Mutations in an antibody Fv designed against a cyanobacterial acetyltransferase

The surface covered by the binder, on an acetyltransferase from Cyanobacteriota, consisted of a loop rich in glutamate and aspartate together with nearby strand and loop residues. The binder was an antibody Fv. All structures and outcomes here were computed rather than measured, and real binding may differ.

Target sequence, possibly a single domain: MLLKEKESGDLIKILDVDALVNPTKNEVLGQNQAGEEEQDPEKFPKSKLVFPSGEVLPRCWTDKNYKTH

Starting design: VH: QVQLVQSGAEVKKPGSSVKVSCKASGGTFSNVSTSWVRQAPGQGLEYLGYIYPGNGRTRYNQKFKGRVTITADKSTSTAYMELSSLRSEDTAVYYCAREQYIRGTSVALAYWGQGTMVTVSS VL: DVVMTQSPLSLPVTLGQPASISCRSSQSVVLPSGENMLYWFQQRPGQSPRRLIYKASNRDSGVPDRFSGSGSGTDFTLKISRVEAEDVGVYYCMQAYVLPLTFGQGTKLEIK

Here is the predicted structure of the unmutated complex.
Amino acid sequence: MLLKEKESGDLIKILDVDALVNPTKNEVLGQNQAGEEEQDPEKFPKSKLVFPSGEVLPRCWTDKNYKTH
Amino acid sequence: QVQLVQSGAEVKKPGSSVKVSCKASGGTFSNVSTSWVRQAPGQGLEYLGYIYPGNGRTRYNQKFKGRVTITADKSTSTAYMELSSLRSEDTAVYYCAREQYIRGTSVALAYWGQGTMVTVSS
Amino acid sequence: DVVMTQSPLSLPVTLGQPASISCRSSQSVVLPSGENMLYWFQQRPGQSPRRLIYKASNRDSGVPDRFSGSGSGTDFTLKISRVEAEDVGVYYCMQAYVLPLTFGQGTKLEIK
């Protein structure tokens, strides 16, 4: 899964999707896709990630207190 | 063949700053991350951070929060590491090192510079 | 940060004999892809570090085949099948699973 870092516009390959969708995790392991090459893995704050379209991440991924019917 | 040549040894006083350069030759500079690692005398290796010159992305070891700045000049194929508010425990050899990409995947710290001795003493 | 622990810290070896260096991480350094993000470096006296092994078991170009890496998860081993005089130096493991990159304390290999 590819996300985008808000400030840089860089694409981030998400390595740990379970952490991404778990609202109790504030960070997710990923790799910056700078140019055509992957960088060393690092943790990315979810608050700084969006979908490639620019859409914000779902609240059920980022807010452990999210209450949906 | 990739070669990394670093600037010469420096003697600094506590509280000052140092800026070490790392000039790359052979291979591309802009599409390859340059990392910085230090080694205190008789001690092990310690990671400082990296820069990707293509877009200027940096990441720093939080141990050095606010004191380390890594930059790059694409026109000269040179990366720089600046360490501020120097203390005696910052006395070390400072290395630059570059990533290697194998099948589009980063493989860490393939090429190393010769090292730059920075001595911090009053 | 991931803590890397090497054993032994000092390793005197007779020329021609095998040597083995252990590296243990405080957490798994295996990516979901199955890759072990564990590296081995050699630093000869007065020289910069040199990478020997990448991703646990892959020898770098120009590294003699007497060097081998093995292990997975949290436990890794560097082996030298027959120690030569040129192998004197300090050996470091390093994890690249998550930044910051972290190294073991080093193992000093000496000829006795």

Residues were numbered sequentially along each chain, not by an antibody scheme. Initially, the heavy-chain loop CDR-H2 met target Glu5, Asp10 and Glu42, while CDR-H3 lay along the target loop from Glu37 to Asp40. The light chain covered target Leu15, Leu29 and Asp40 through Lys43. Each candidate was made from, and compared with, the best design so far, called the working design.

The first candidate changed heavy-chain arginine 59 to lysine and light-chain methionine 37 to glycine, which was predicted to be detrimental to binding. Arg59 in CDR-H2 had formed salt bridges with target Glu5 and Glu42, whereas Met37 in CDR-L1 had only grazed target Pro41. The variant could not be placed reliably on the target, and neither mutation could be singled out.

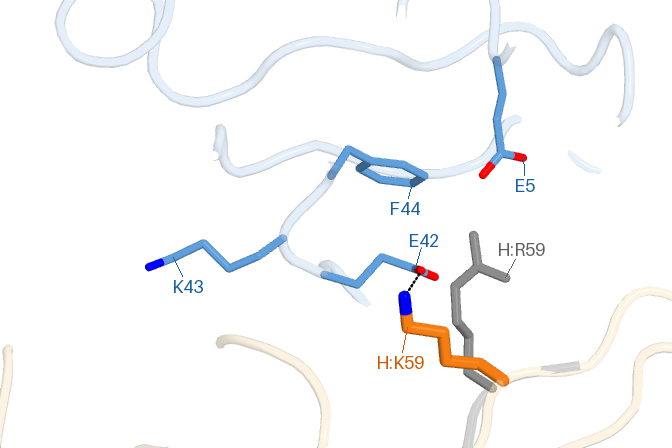
Heavy-chain arginine 59 (gray) to lysine (orange), with target Glu5, Glu42, Lys43 and Phe44 in blue. Throughout, dashed lines are the polar contacts of just the one model drawn; only those that persist from model to model count as bonds in the text.

The variant with heavy-chain serine 33 to tyrosine and threonine 105 to valine showed reduced predicted binding. Ser33 in CDR-H1 had hydrogen-bonded to target Gln39, and Thr105 in CDR-H3 had brushed target Glu38. A ring may have been too bulky at position 33, but the paired mutation and an uncertain structure left this unresolved.

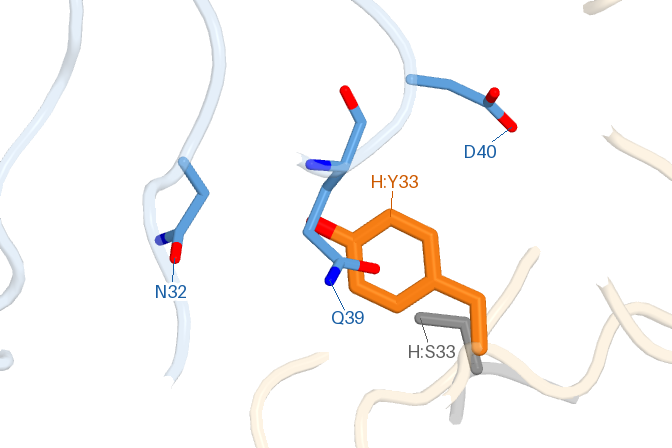
Heavy-chain serine 33 to tyrosine, overlaid on the earlier pose, with target Asn32, Gln39 and Asp40.

Carrying heavy-chain tyrosine 101 to phenylalanine and light-chain valine 98 to lysine, the binder formed a weaker modelled interaction than the working design. Tyr101 in CDR-H3 had rested against target Glu37 and hydrogen-bonded to Gln39, while Val98 in CDR-L3 had nestled among target Leu29, Glu42 and Lys43. Either the missing hydroxyl or a positive charge near target Lys43 could have been responsible, although no dependable complex emerged.

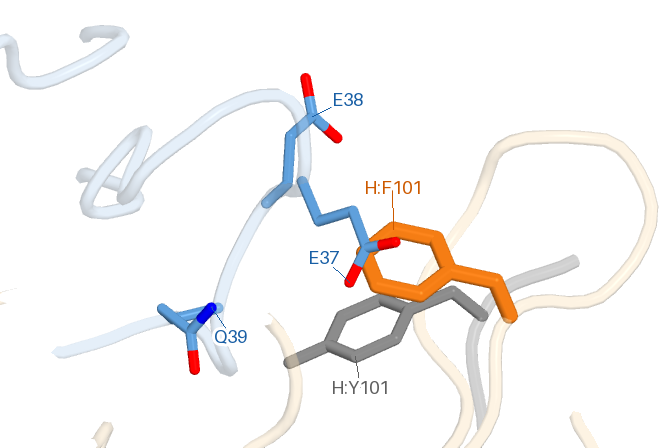
Heavy-chain tyrosine 101 to phenylalanine, overlaid on the earlier pose, with target Glu37, Glu38 and Gln39.

With heavy-chain glutamate 99 to aspartate and light-chain tyrosine 97 to phenylalanine, binding was expected to deteriorate. Glu99 in CDR-H3 had sat near the like charge of target Asp40, and Tyr97 in CDR-L3 had leaned on target Leu29. Both mutations were conservative, and with the new geometry uncertain, the contacts did not explain the loss.

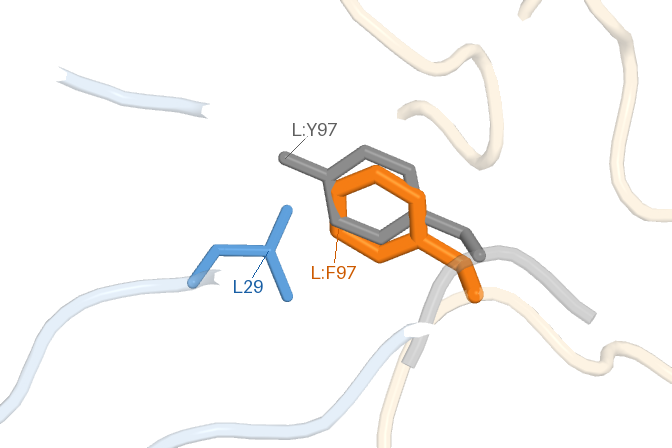
Light-chain tyrosine 97 to phenylalanine, with target Leu29.

As far as predicted binding went, heavy-chain arginine 57 to histidine was detrimental. This CDR-H2 arginine had formed salt bridges with target Glu5 and Asp10 and lain against Asn32. Histidine, shorter and mostly uncharged, presumably could not replace those interactions, though its placement was unresolved.

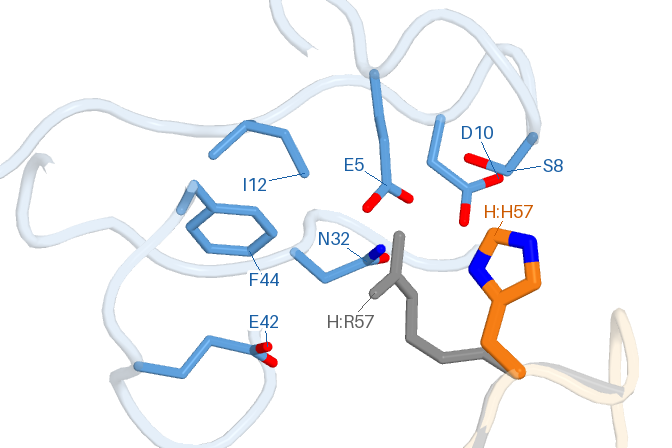
Heavy-chain arginine 57 to histidine, overlaid on the earlier pose, with target Glu5, Asp10 and Asn32.

The heavy-chain arginine 59 to tyrosine variant showed reduced computed binding. It yielded no trustworthy structure, but had exchanged the charge that paired with target Glu5 and Glu42 for a rigid ring, which may have fitted poorly against these strand residues.

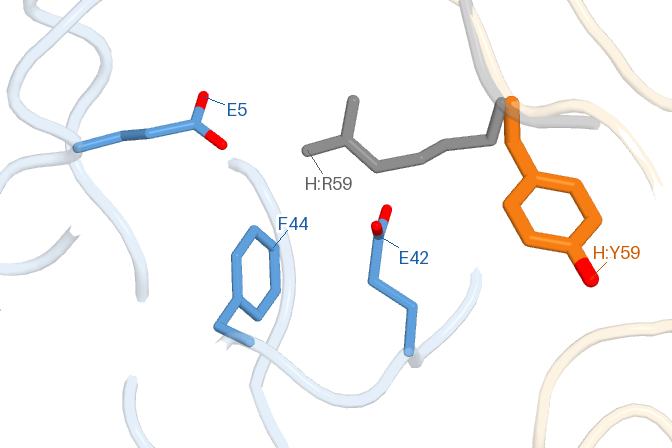
Heavy-chain arginine 59 to tyrosine, overlaid on the earlier pose, with target Glu5, Glu42 and Phe44.

Carrying heavy-chain alanine 108 to histidine and light-chain valine 98 to glutamine, the binder was predicted to interact more weakly than the working design. Ala108 in CDR-H3 had made only glancing contact with target Asp40, while Val98 had offered a compact nonpolar surface to target Leu29. Both replacements were larger and more polar, but their contacts and separate effects remained unknown.

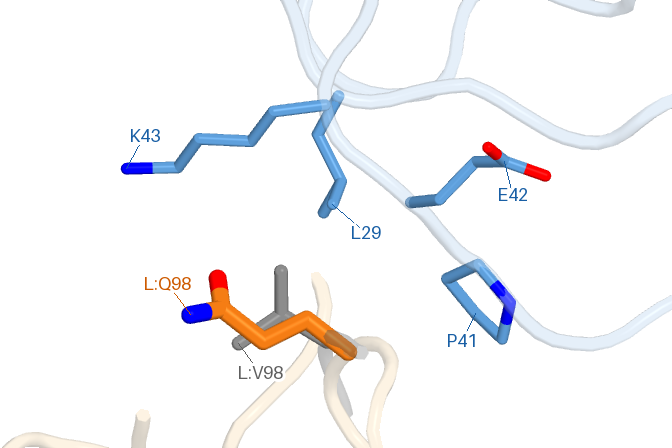
Light-chain valine 98 to glutamine, with target Leu29, Pro41, Glu42 and Lys43.

For the candidate with heavy-chain serine 33 to phenylalanine and arginine 57 to tyrosine, modelled binding deteriorated. The mutations removed the side chains that had hydrogen-bonded to target Gln39 and paired with Glu5 and Asp10. Either loss might have mattered, and the new rings could not be located with confidence.

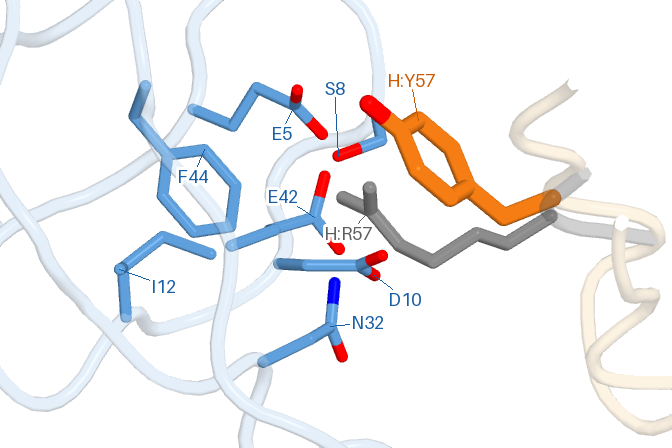
Heavy-chain arginine 57 to tyrosine, overlaid on the earlier pose, with target Glu5, Asp10 and Asn32.

Heavy-chain glutamate 99 to arginine was beneficial for predicted binding, and this candidate became the working design. Where glutamate had faced a like charge, arginine formed salt bridges with target Glu37 and Asp40, so turning repulsion into attraction was the likely cause. Elsewhere, the heavy-chain Ser33 backbone gained a hydrogen bond to target Glu37, heavy-chain Tyr50 settled against target Gln39, and light-chain Leu101 met target Asp40.

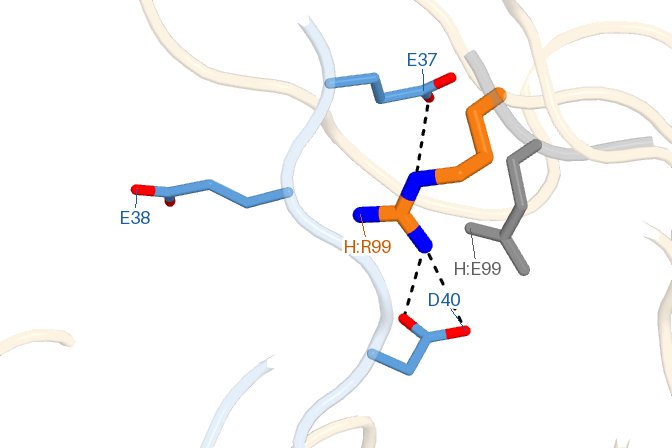
Heavy-chain glutamate 99 to arginine, with target Glu37, Glu38 and Asp40.

The variant with heavy-chain asparagine 31 to isoleucine and arginine 99 to asparagine showed reduced predicted binding. Position 31 in CDR-H1 scarcely reached target Glu37 in either form, while Asn99 offered a hydrogen bond to target Asp40 in place of the salt bridges. Heavy-chain Tyr52 gained contact with target Gln39, but light-chain Leu101 parted from target Asp40. The lost charge seemed the likelier cause, although it was not isolated.

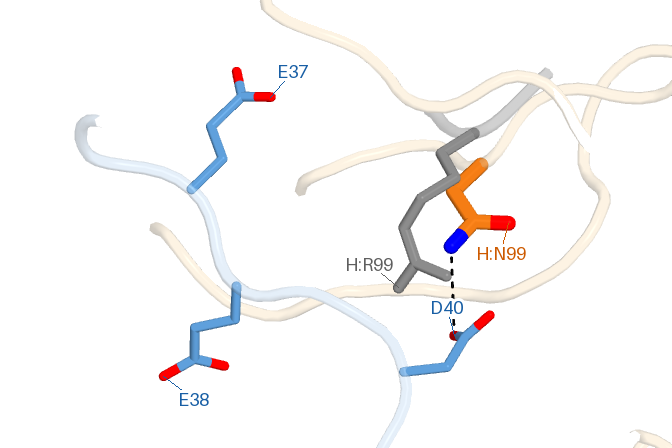
Heavy-chain arginine 99 to asparagine, with target Glu37, Glu38 and Asp40.

Carrying heavy-chain arginine 59 to glutamine, the binder formed a modelled interaction that roughly matched that of the working design, which was retained. A hydrogen bond to target Glu42 replaced the salt bridges with Glu5 and Glu42. A flexible polar side chain thus appeared sufficient here, at least alongside heavy-chain Arg99, which the earlier lysine and tyrosine candidates had lacked.

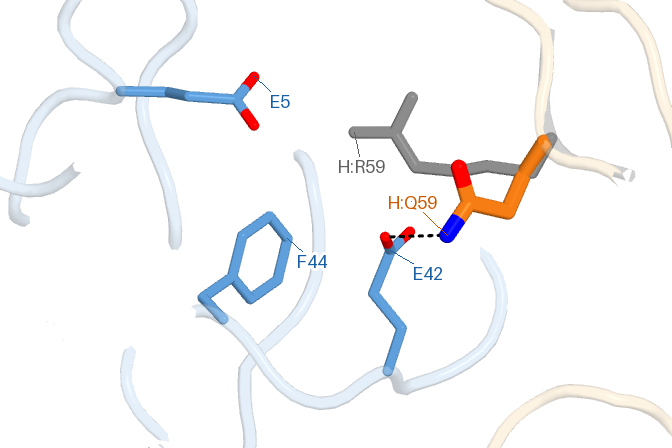
Heavy-chain arginine 59 to glutamine, with target Glu5, Glu42 and Phe44.

For the heavy-chain arginine 99 to tryptophan variant, binding was expected to deteriorate sharply. No reliable complex was obtained. Tryptophan could not form the salt bridges with target Glu37 and Asp40, and its large ring was probably ill suited to this acidic loop.

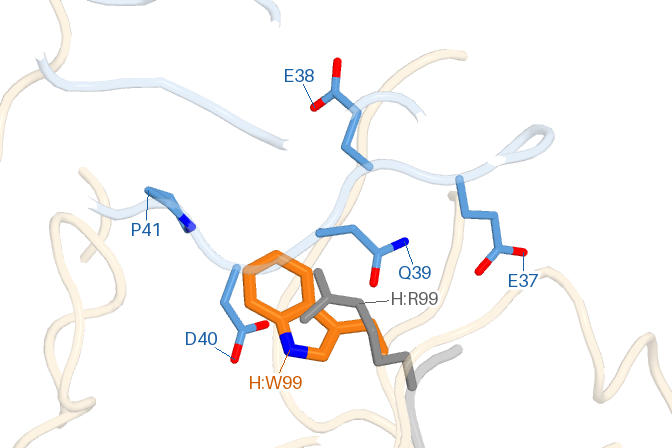
Heavy-chain arginine 99 to tryptophan, with target Glu37 through Pro41.

In terms of computed binding, heavy-chain valine 32 to tyrosine was essentially neutral and was not carried forward. The CDR-H1 valine had only skimmed target Glu37, whereas tyrosine lay against it, and heavy-chain Arg99 and Ser106 gained hydrogen bonds to the backbone of target Glu38. Why these added contacts brought no benefit was unclear.

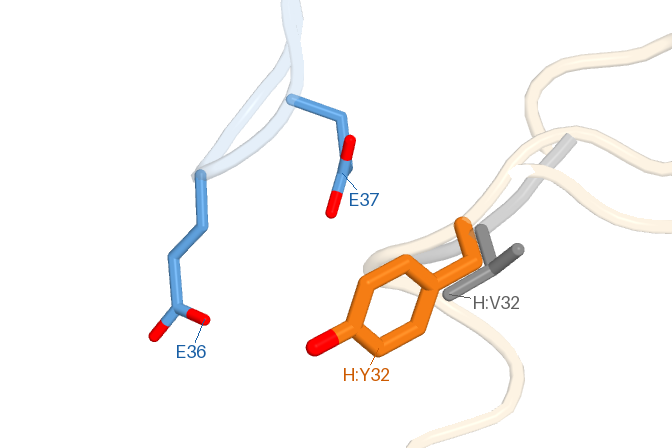
Heavy-chain valine 32 to tyrosine, with target Glu36 and Glu37.

The variant with heavy-chain threonine 105 to serine and light-chain methionine 37 to arginine showed improved predicted binding, and both mutations entered the working design. Position 105 had no persistent target contact before or after. Met37 had also lacked one, but Arg37 formed a salt bridge with target Asp40, already a partner of heavy-chain Arg99. This pairing plausibly contributed, although neither mutation was tried alone.

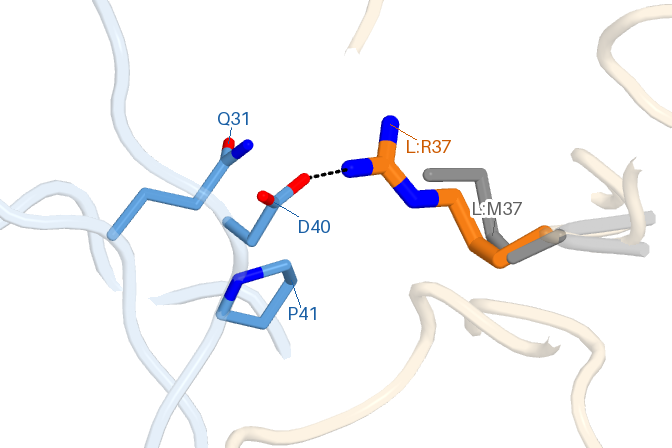
Light-chain methionine 37 to arginine, with target Gln31, Asp40 and Pro41.

Carrying heavy-chain valine 32 to threonine and tyrosine 101 to lysine, the binder formed a stronger modelled interaction than the working design and replaced it. Thr32, like valine, only grazed target Glu37, and Lys101 gave up the tyrosine's packing against that residue without finding a stable partner. Direct contacts therefore did not explain the gain, though longer-range attraction between lysine and the acidic loop was a possibility.

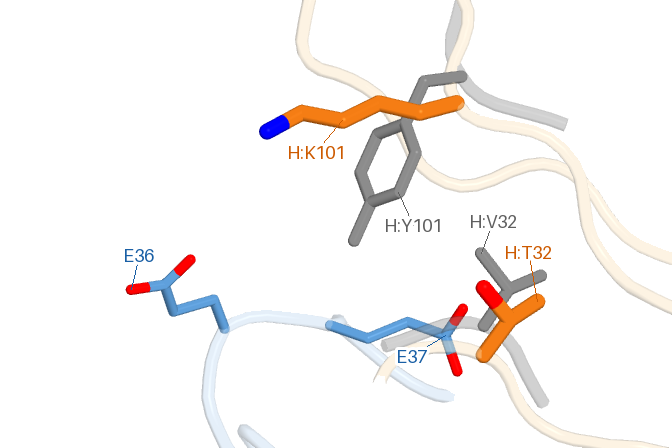
Heavy-chain tyrosine 101 to lysine and valine 32 to threonine, with target Glu36 and Glu37.

With heavy-chain arginine 99 to leucine and light-chain proline 32 to serine, predicted binding deteriorated greatly. Arg99 had lain along target Glu37 and formed a salt bridge with Asp40, whereas leucine hardly reached Glu38 and Asp40. In CDR-L1, Ser32 traded the proline's contact with target Asp16 for a hydrogen bond to the Leu15 backbone, and heavy-chain Tyr52 lost contact with target Gly35. The missing salt bridge fitted the other results at position 99, but the serine may also have contributed.

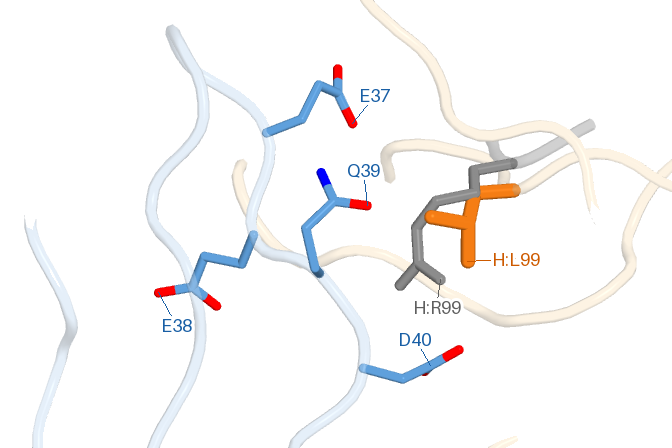
Heavy-chain arginine 99 to leucine, with target Glu37 through Asp40.

The best design overall combined heavy-chain valine 32 to threonine, glutamate 99 to arginine, tyrosine 101 to lysine and threonine 105 to serine with light-chain methionine 37 to arginine. It was predicted to bind far better than the starting design, with a confidently modelled interface.

Final design: VH: QVQLVQSGAEVKKPGSSVKVSCKASGGTFSNTSTSWVRQAPGQGLEYLGYIYPGNGRTRYNQKFKGRVTITADKSTSTAYMELSSLRSEDTAVYYCARRQKIRGSSVALAYWGQGTMVTVSS VL: DVVMTQSPLSLPVTLGQPASISCRSSQSVVLPSGENRLYWFQQRPGQSPRRLIYKASNRDSGVPDRFSGSGSGTDFTLKISRVEAEDVGVYYCMQAYVLPLTFGQGTKLEIK

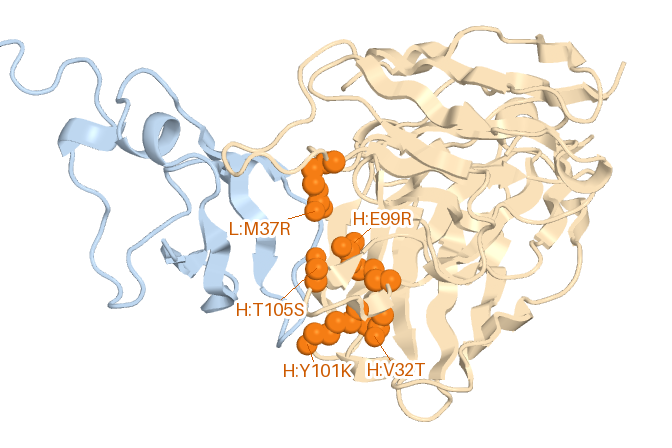
The final complex, with the target in pale blue, the binder in pale orange and side chains that differ from the start as orange spheres.

The predictions favored long, positively charged side chains facing the target's carboxylates: heavy-chain Arg99 and light-chain Arg37 at target Asp40, and heavy-chain Arg57 at target Glu5 and Asp10. Heavy-chain position 59 accepted arginine or glutamine beside target Glu42. Around these, the favored design kept a small hydrogen-bonding serine at heavy-chain 33, heavy-chain Tyr50 and Tyr52 against the acidic loop, and largely nonpolar packing from light-chain Leu31, Pro32, Tyr97, Val98, Leu99 and Leu101. The predictions disfavored acidic or uncharged residues at heavy-chain 99, especially hydrophobic ones, and rings at heavy-chain 57 or 59. On the weaker evidence of paired mutations, they also argued against aromatics at heavy-chain 33 and long polar side chains at light-chain 98.